The target was a DUF4440 domain-containing protein from Pseudomonadota.

Target sequence: MDELLAELTALESELHHPGRAFARPRLERLLHPEFHEVGRSGRRYAREVVIDFLASAAARPAVVASGHRLQPLADGWALLHYRSEEVAADGVRLNPALRCSLWARTGEGWQLYYHQGTPEAG

Starting minibinder sequence: MIDVENMSREEALDALEEHFDDEYGPGAGAAIRYLIEKDPANLDLIGDEYPIDDVQALLERIKSQ

Backbone model:
């Protein structure tokens, strides 16, 4: 269990902290073919939209993630819960969100099936 | 807060590109323009990923044109 938590936390962190545009083949391996997500605005984004964004955007606001908790659901299925904050250039932390990611184990390894971030109630 | 009220769509796109180049370095703005031109859904996704007042104002101006 601690090994899976560490593994999924590392994969999640990889998706959140690219120093440069993400390699498209790696994204295609990490994101399940049926992946979609819901953003802070409540809008849905299809897999291809998210891949294009991650592969193209050169930089994003820095994110600090904490409080990771793994919730196994079934063999090969787990929810990863955590809290995120954005870090501004001056070090101020902003825009806290509670996040949940559904990870599925497939022949390609663990793939992100669904992600949702919800602004944390102040 | 950037004043967007009199910008054309292209002027707002130019300003957005300049903001990203200034903030994140050469090429960042071109990547953002490419995403917007490729799929309008990226206007909303960029807004979710960059909750910065000037970016929000420019994106809203682009959407309104």
């Amino acid at each position: 269990m601690d090994e899976l938590l560490a593994e999924l936390t590392a994969l999640e962190s990889e998706l959140h902290h690219p120093g440069r545009a993400f390699a498209r083949p790696r994204l295609e391996r990490l994101l399940h073919p049926e992946f979609h997500e819901v953003g802070r605005s409540g809008r849905r984004y299809a897999r291809e939209v998210v891949i294009d964004f991650l592969a193209s955007a050169a930089a994003r606001p820095a994110v600090v993630a904490s409080g990771h908790r793994l919730q196994p659901l079934a063999d090969g299925w787990a929810l990863l819960h955590y809290r995120s904050e954005e870090v501004a250039a001056d070090g101020v932390r902003l825009n806290p969100a509670l996040r949940c990611s559904l990870w599925a184990r497939t022949g390609e390894g663990w793939q992100l099936y669904y992600h949702q971030g919800t602004p944390e109630a102040g | 807060m950037i004043d967007v009220e009199n910008m054309s769509r292209e002027e707002a796109l130019d300003a957005l590109e300049e903001h990203f180049d200034d903030e994140y370095g050469p090429g960042a703005g071109a990547a953002i323009r490419y995403l917007i031109e490729k799929d309008p859904a990226n206007l909303d996704l960029i807004g979710d990923e960059y909750p910065i007042d000037d970016v929000q104002a420019l994106l809203e101006r682009i959407k309104s044109q």

All structures and binding outcomes described here were computed rather than measured.

With A to L at position 31, the binder was predicted to grip the target far less tightly than its parent, the starting design. Binder A31, in helix 2, had only grazed target S56 and A57. The candidate could not be placed reliably, perhaps because leucine needed more room.

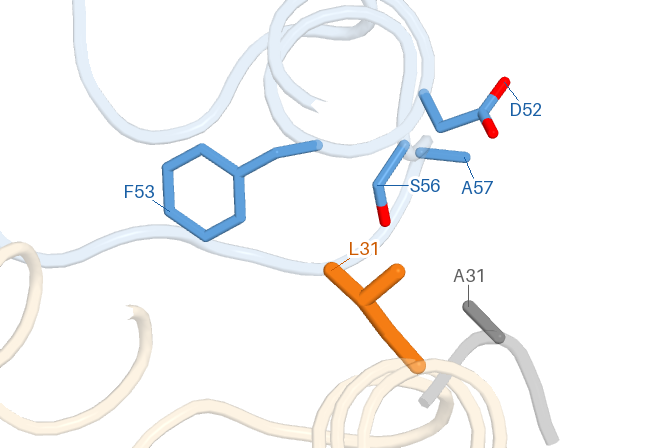
A to L at position 31 (old side chain gray, new orange), with target D52, F53, S56 and A57 in blue. Throughout, dashed lines are the polar contacts of just the one model drawn; the description keeps to bonds found in a majority of the models.

Predicted affinity for D to T at position 48 was severely compromised. Binder D48, in helix 3, had hydrogen-bonded to target S41 and Y45. No dependable binding mode remained, suggesting that threonine could not reproduce the carboxylate's bonds.

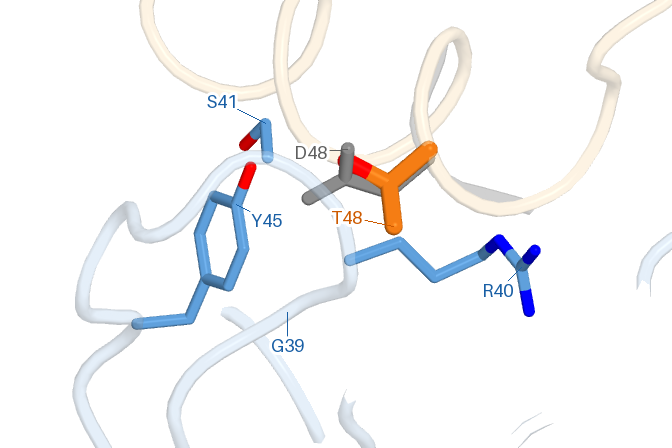
D to T at position 48, overlaid on the parent's pose, with target G39, R40, S41 and Y45.

Introduced together, Y to W at position 24 and L to V at position 45 gave far poorer modelled affinity. Binder Y24 had rested on target A59, and binder L45 on target Y45, V49 and F53. The complex became uncertain, and neither edit could be blamed alone.

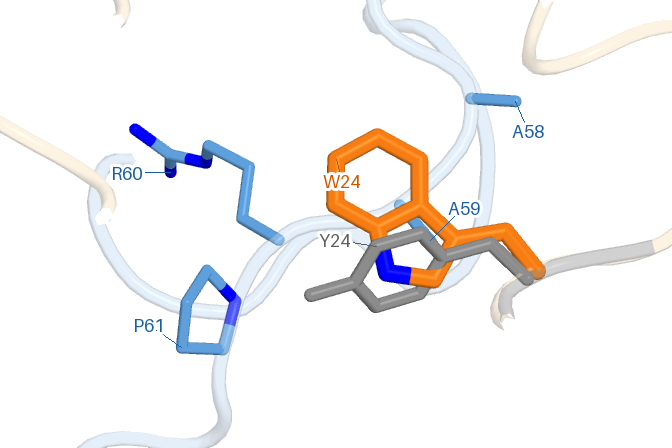
Y to W at position 24, overlaid on the parent's pose, with target A58 through P61.

When D to I at position 44 and D to F at position 48 were included, the binder was predicted to greatly underperform the parent. Hydrophobic replacements could preserve neither binder D44's salt bridge to target R43 nor binder D48's hydrogen bonds, and no convincing complex emerged.

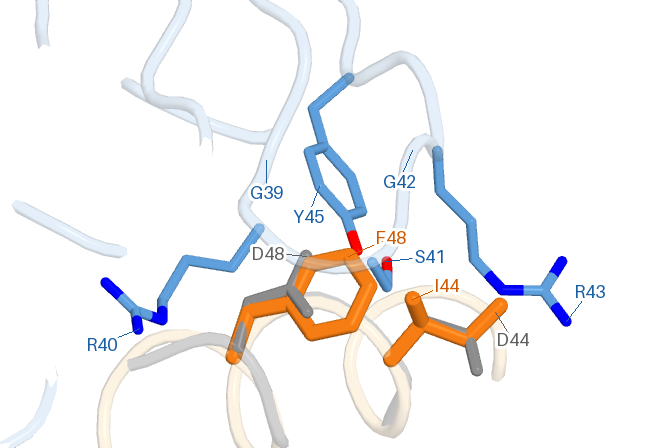
D to I at position 44 and D to F at position 48, overlaid on the parent's pose near target S41, R43 and Y45.

For K to E at position 38, L to A at position 45 and Y to H at position 50, computed binding worsened sharply. Placement was unreliable. The edits reversed the charge paired with target D52 and shrank side chains covering target F53, either of which might have mattered.

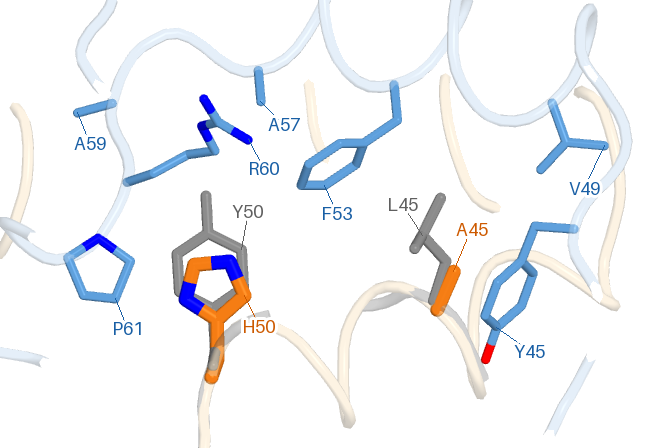
L to A at position 45 and Y to H at position 50, overlaid on the parent's pose near target V49, F53 and P61.

The candidate with G to A at position 29, E to Y at position 49 and P to N at position 51 was predicted to hold the target far more weakly. Binder G29 had lacked stable contacts, whereas binder E49 had paired with target R60 and binder P51 had lain against target E86 and N95. The new arrangement was too uncertain to interpret.

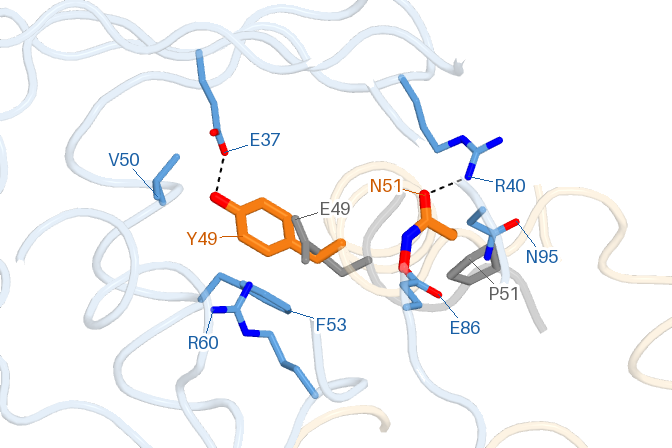
E to Y at position 49 and P to N at position 51, with target F53, R60, E86 and N95.

Expected affinity for A to E at position 28 with D to L at position 39 fell steeply. Binder A28 and D39 had merely brushed target A58 and V49, respectively, so their contacts did not explain the loss of a well-defined complex.

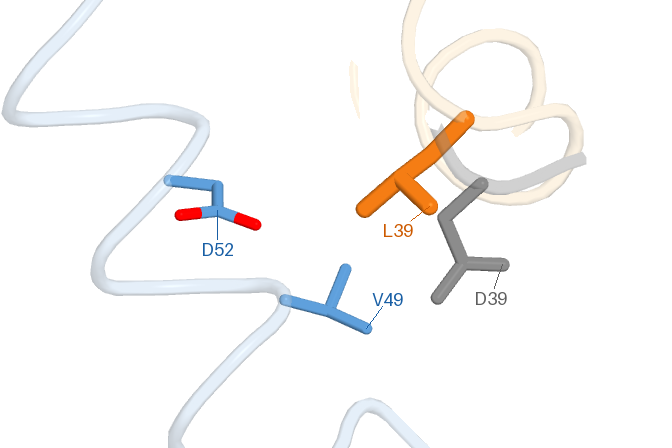
D to L at position 39, with target V49 and D52.

Introduced alone, L to Y at position 45 improved predicted affinity. This helix 3 tyrosine retained leucine's packing against target Y45, V49 and F53, reached target V50 and hydrogen-bonded to target E37. It appeared to suit a hydrophobic patch with an acidic edge. Binder A31 and I46 also gained contacts with target A58 and F53, respectively. This candidate became the parent.

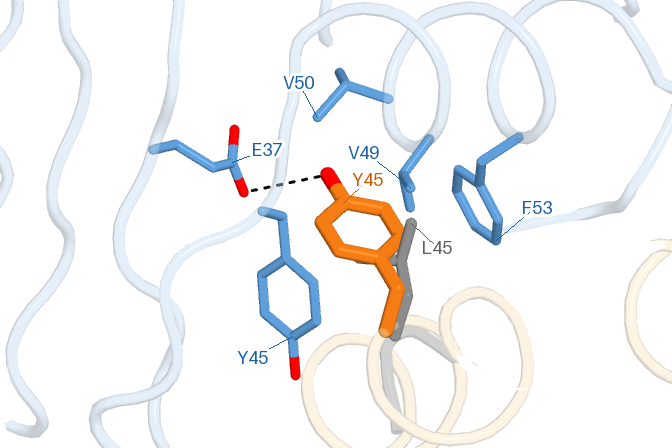
L to Y at position 45, with target E37, Y45, V49, V50 and F53.

With Y to F at position 45 included, the binder was expected to underperform the parent. Phenylalanine touched the same residues but lost the hydrogen bond to target E37, implying that the hydroxyl contributed beyond the ring's packing. Tyrosine was retained.

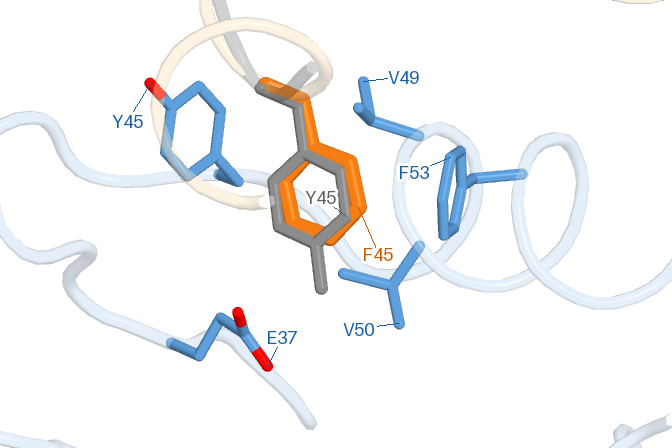
Y to F at position 45, with target E37, Y45, V49, V50 and F53.

For K to G at position 38, D to G at position 44 and D to I at position 48, modelled binding deteriorated greatly. The edits removed the salt-bridge partners of target D52 and R43 and the carboxylate facing target S41. Glycine may also have loosened the helices. No trustworthy placement was found.

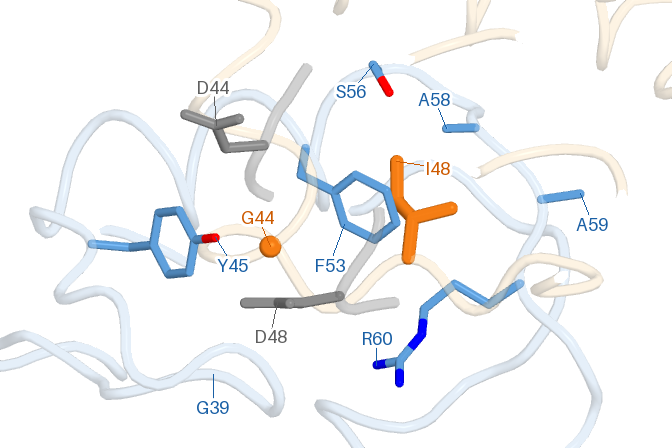
D to G at position 44 and D to I at position 48, overlaid on the parent's pose, with target G39, Y45 and F53.

The form carrying A to T at position 28 and N to F at position 42 was predicted to grip more tightly. Binder N42 had skimmed target V49, whereas phenylalanine packed against target V49 and F53. Binder T28 lightly met target A57 through A59, where alanine had made no lasting contact. Hydrophobic burial plausibly helped, although the edits were not separated and neighbouring contacts also changed. Both were carried forward.

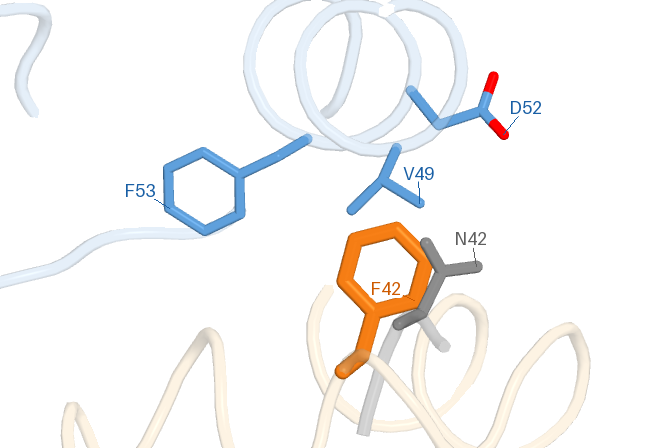
N to F at position 42, with target V49, D52 and F53.

Computed affinity for A to G at position 31, Y to L at position 45 and E to Y at position 49 was heavily compromised. Glycine gave up packing against target A57 and A58, and leucine lost contact with target E37 and V50. Binder Y49 hydrogen-bonded to target E37 instead, apparently without compensating.

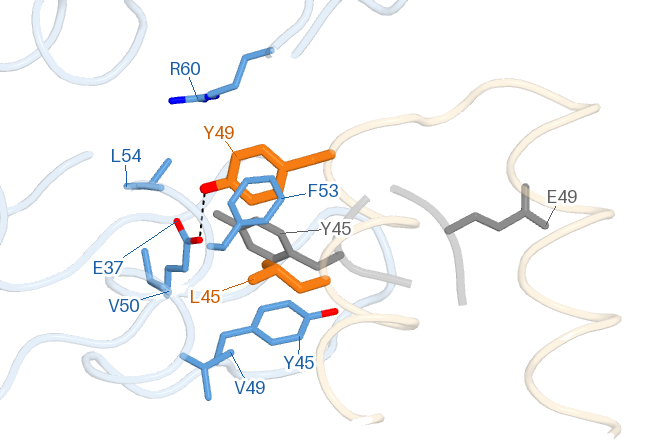
Y to L at position 45 and E to Y at position 49, with target E37, V50, F53 and R60.

Together, F to M at position 20, E to K at position 37 and E to Q at position 49 gave improved predicted affinity. Binder M20 and K37 made no persistent target contact. Binder Q49 lay against target F53, whereas glutamate had only grazed target S41. Removing a negative charge near target E37 may have helped, but no edit was isolated. All three entered the parent.

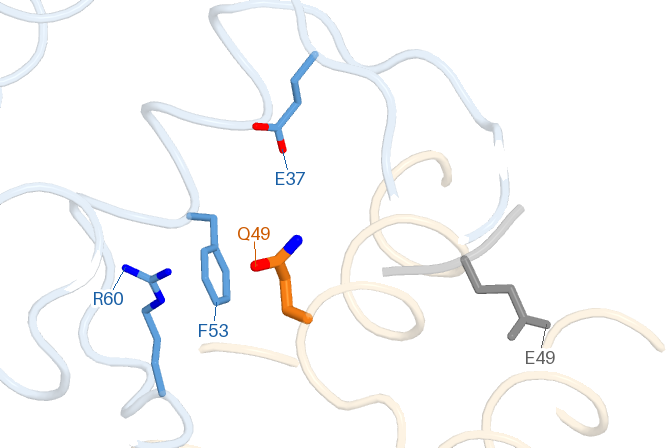
E to Q at position 49, with the old binder overlaid on the new pose near target E37, F53 and R60.

With D to Q at position 44, the binder was predicted to track the parent closely. Glutamine lost the salt bridge to target R43 but kept the packing and the backbone hydrogen bond to target Y45, suggesting that the charge was dispensable. The edit was not adopted.

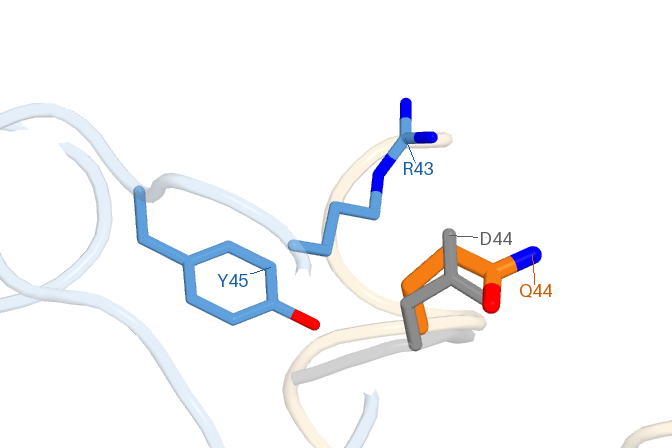
D to Q at position 44, with target R43 and Y45.

For D to I at position 48 alone, predicted binding worsened drastically. Aspartate had nestled against target G39 through S41 and Y45, whereas isoleucine found no stable contact and the binder sat differently. This polar site seemed to require hydrogen-bond acceptors.

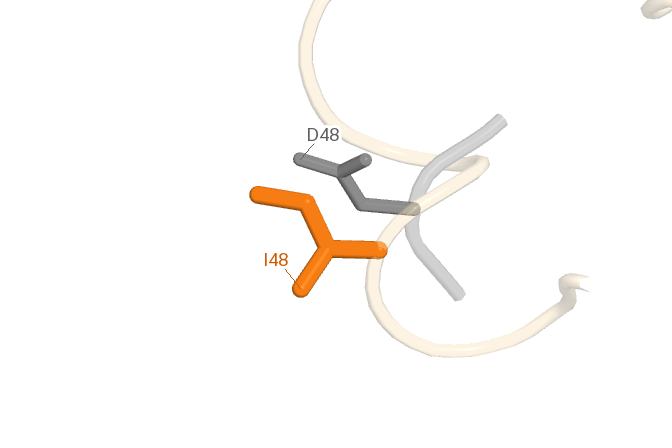
D to I at position 48, with the old binder overlaid on the new pose and no target residue near enough to draw.

The candidate with A to E at position 41, Y to P at position 50 and P to H at position 51 had a far weaker modelled grip. Binder E41 gained a hydrogen bond to the target A46 backbone, but the binder shifted. Its P50 met target E86 instead of F53, A59 and P61, and its H51 lost proline's contacts. Disruption of this loop probably outweighed the new bond.

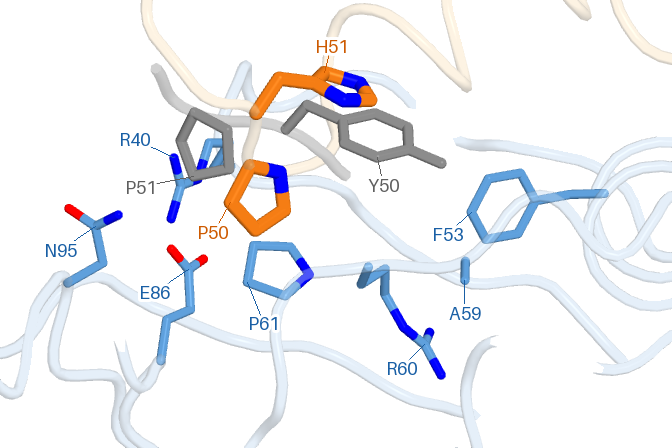
Y to P at position 50 and P to H at position 51, with target F53, P61, E86 and N95.

Expected affinity for A to L at position 31, F to Y at position 42 and Y to R at position 50 was greatly reduced. Binder Y42 gained a hydrogen bond to target D52, but neither it nor binder R50 covered target F53, and binder L31 and T28 lost their hold on target A57 through A59. Any of these losses could have contributed.

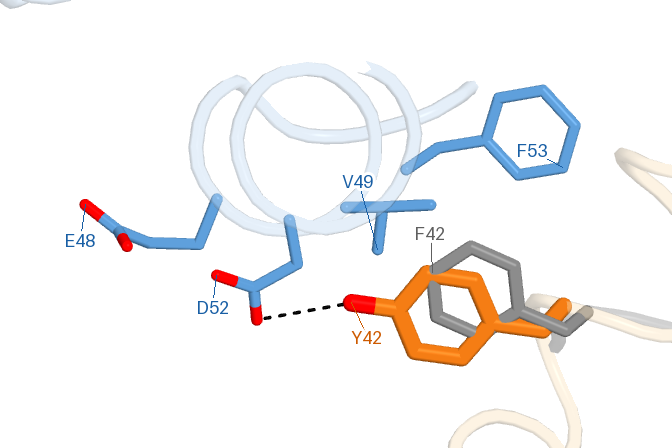
F to Y at position 42, with target E48, V49, D52 and F53.

Introduced into helix 2, T to D at position 28 gave much lower predicted affinity. In the parent, threonine packed against target A58 and hydrogen-bonded to the target A59 backbone. Aspartate only brushed this loop, perhaps because it lacked threonine's methyl and hydroxyl groups, and binder I46 lost contact with target F53. The parent was kept.

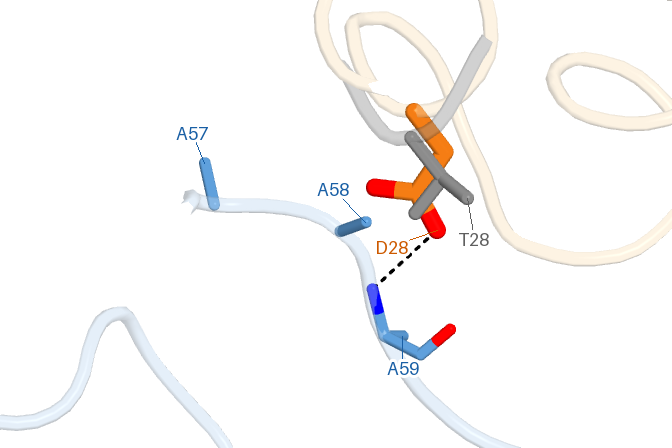
T to D at position 28, with target A57, A58 and A59.

The best design carried M20, T28, K37, F42, Y45 and Q49, and was predicted to bind far better than the starting design, with a confidently modelled interface.

Final sequence: MIDVENMSREEALDALEEHMDDEYGPGTGAAIRYLIKKDPAFLDYIGDQYPIDDVQALLERIKSQ

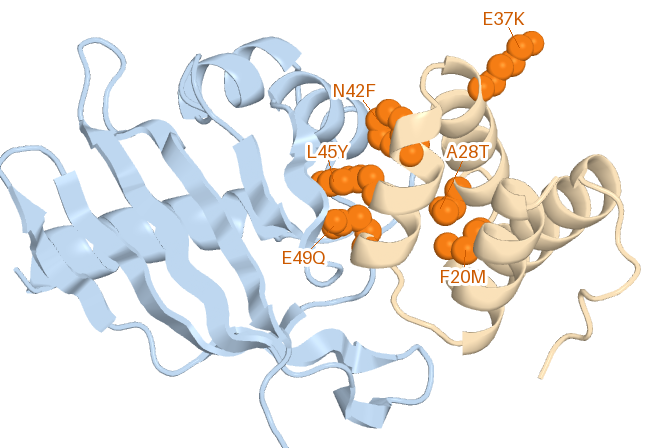
The final complex, with the target pale blue, the binder pale orange and side chains differing from the start as orange spheres.

Overall, the predictions favored a binder whose helix 3 combined aromatic packing with specific hydrogen bonds: F42 and Y45 over target V49 and F53, the tyrosine hydroxyl directed at target E37, and aspartate at position 48 bonding to target S41 and Y45. Along the target's A57 to A59 loop, they favored threonine at binder position 28 and compact alanine at 31. Support for binder F42, neutral Q49 and the Y50 and P51 loop came only from combined edits, while position 44 tolerated glutamine. The predictions argued against threonine or hydrophobic residues at position 48, loss of the hydroxyl at 45, leucine at 31, aspartate at 28, and combinations that uncovered target F53.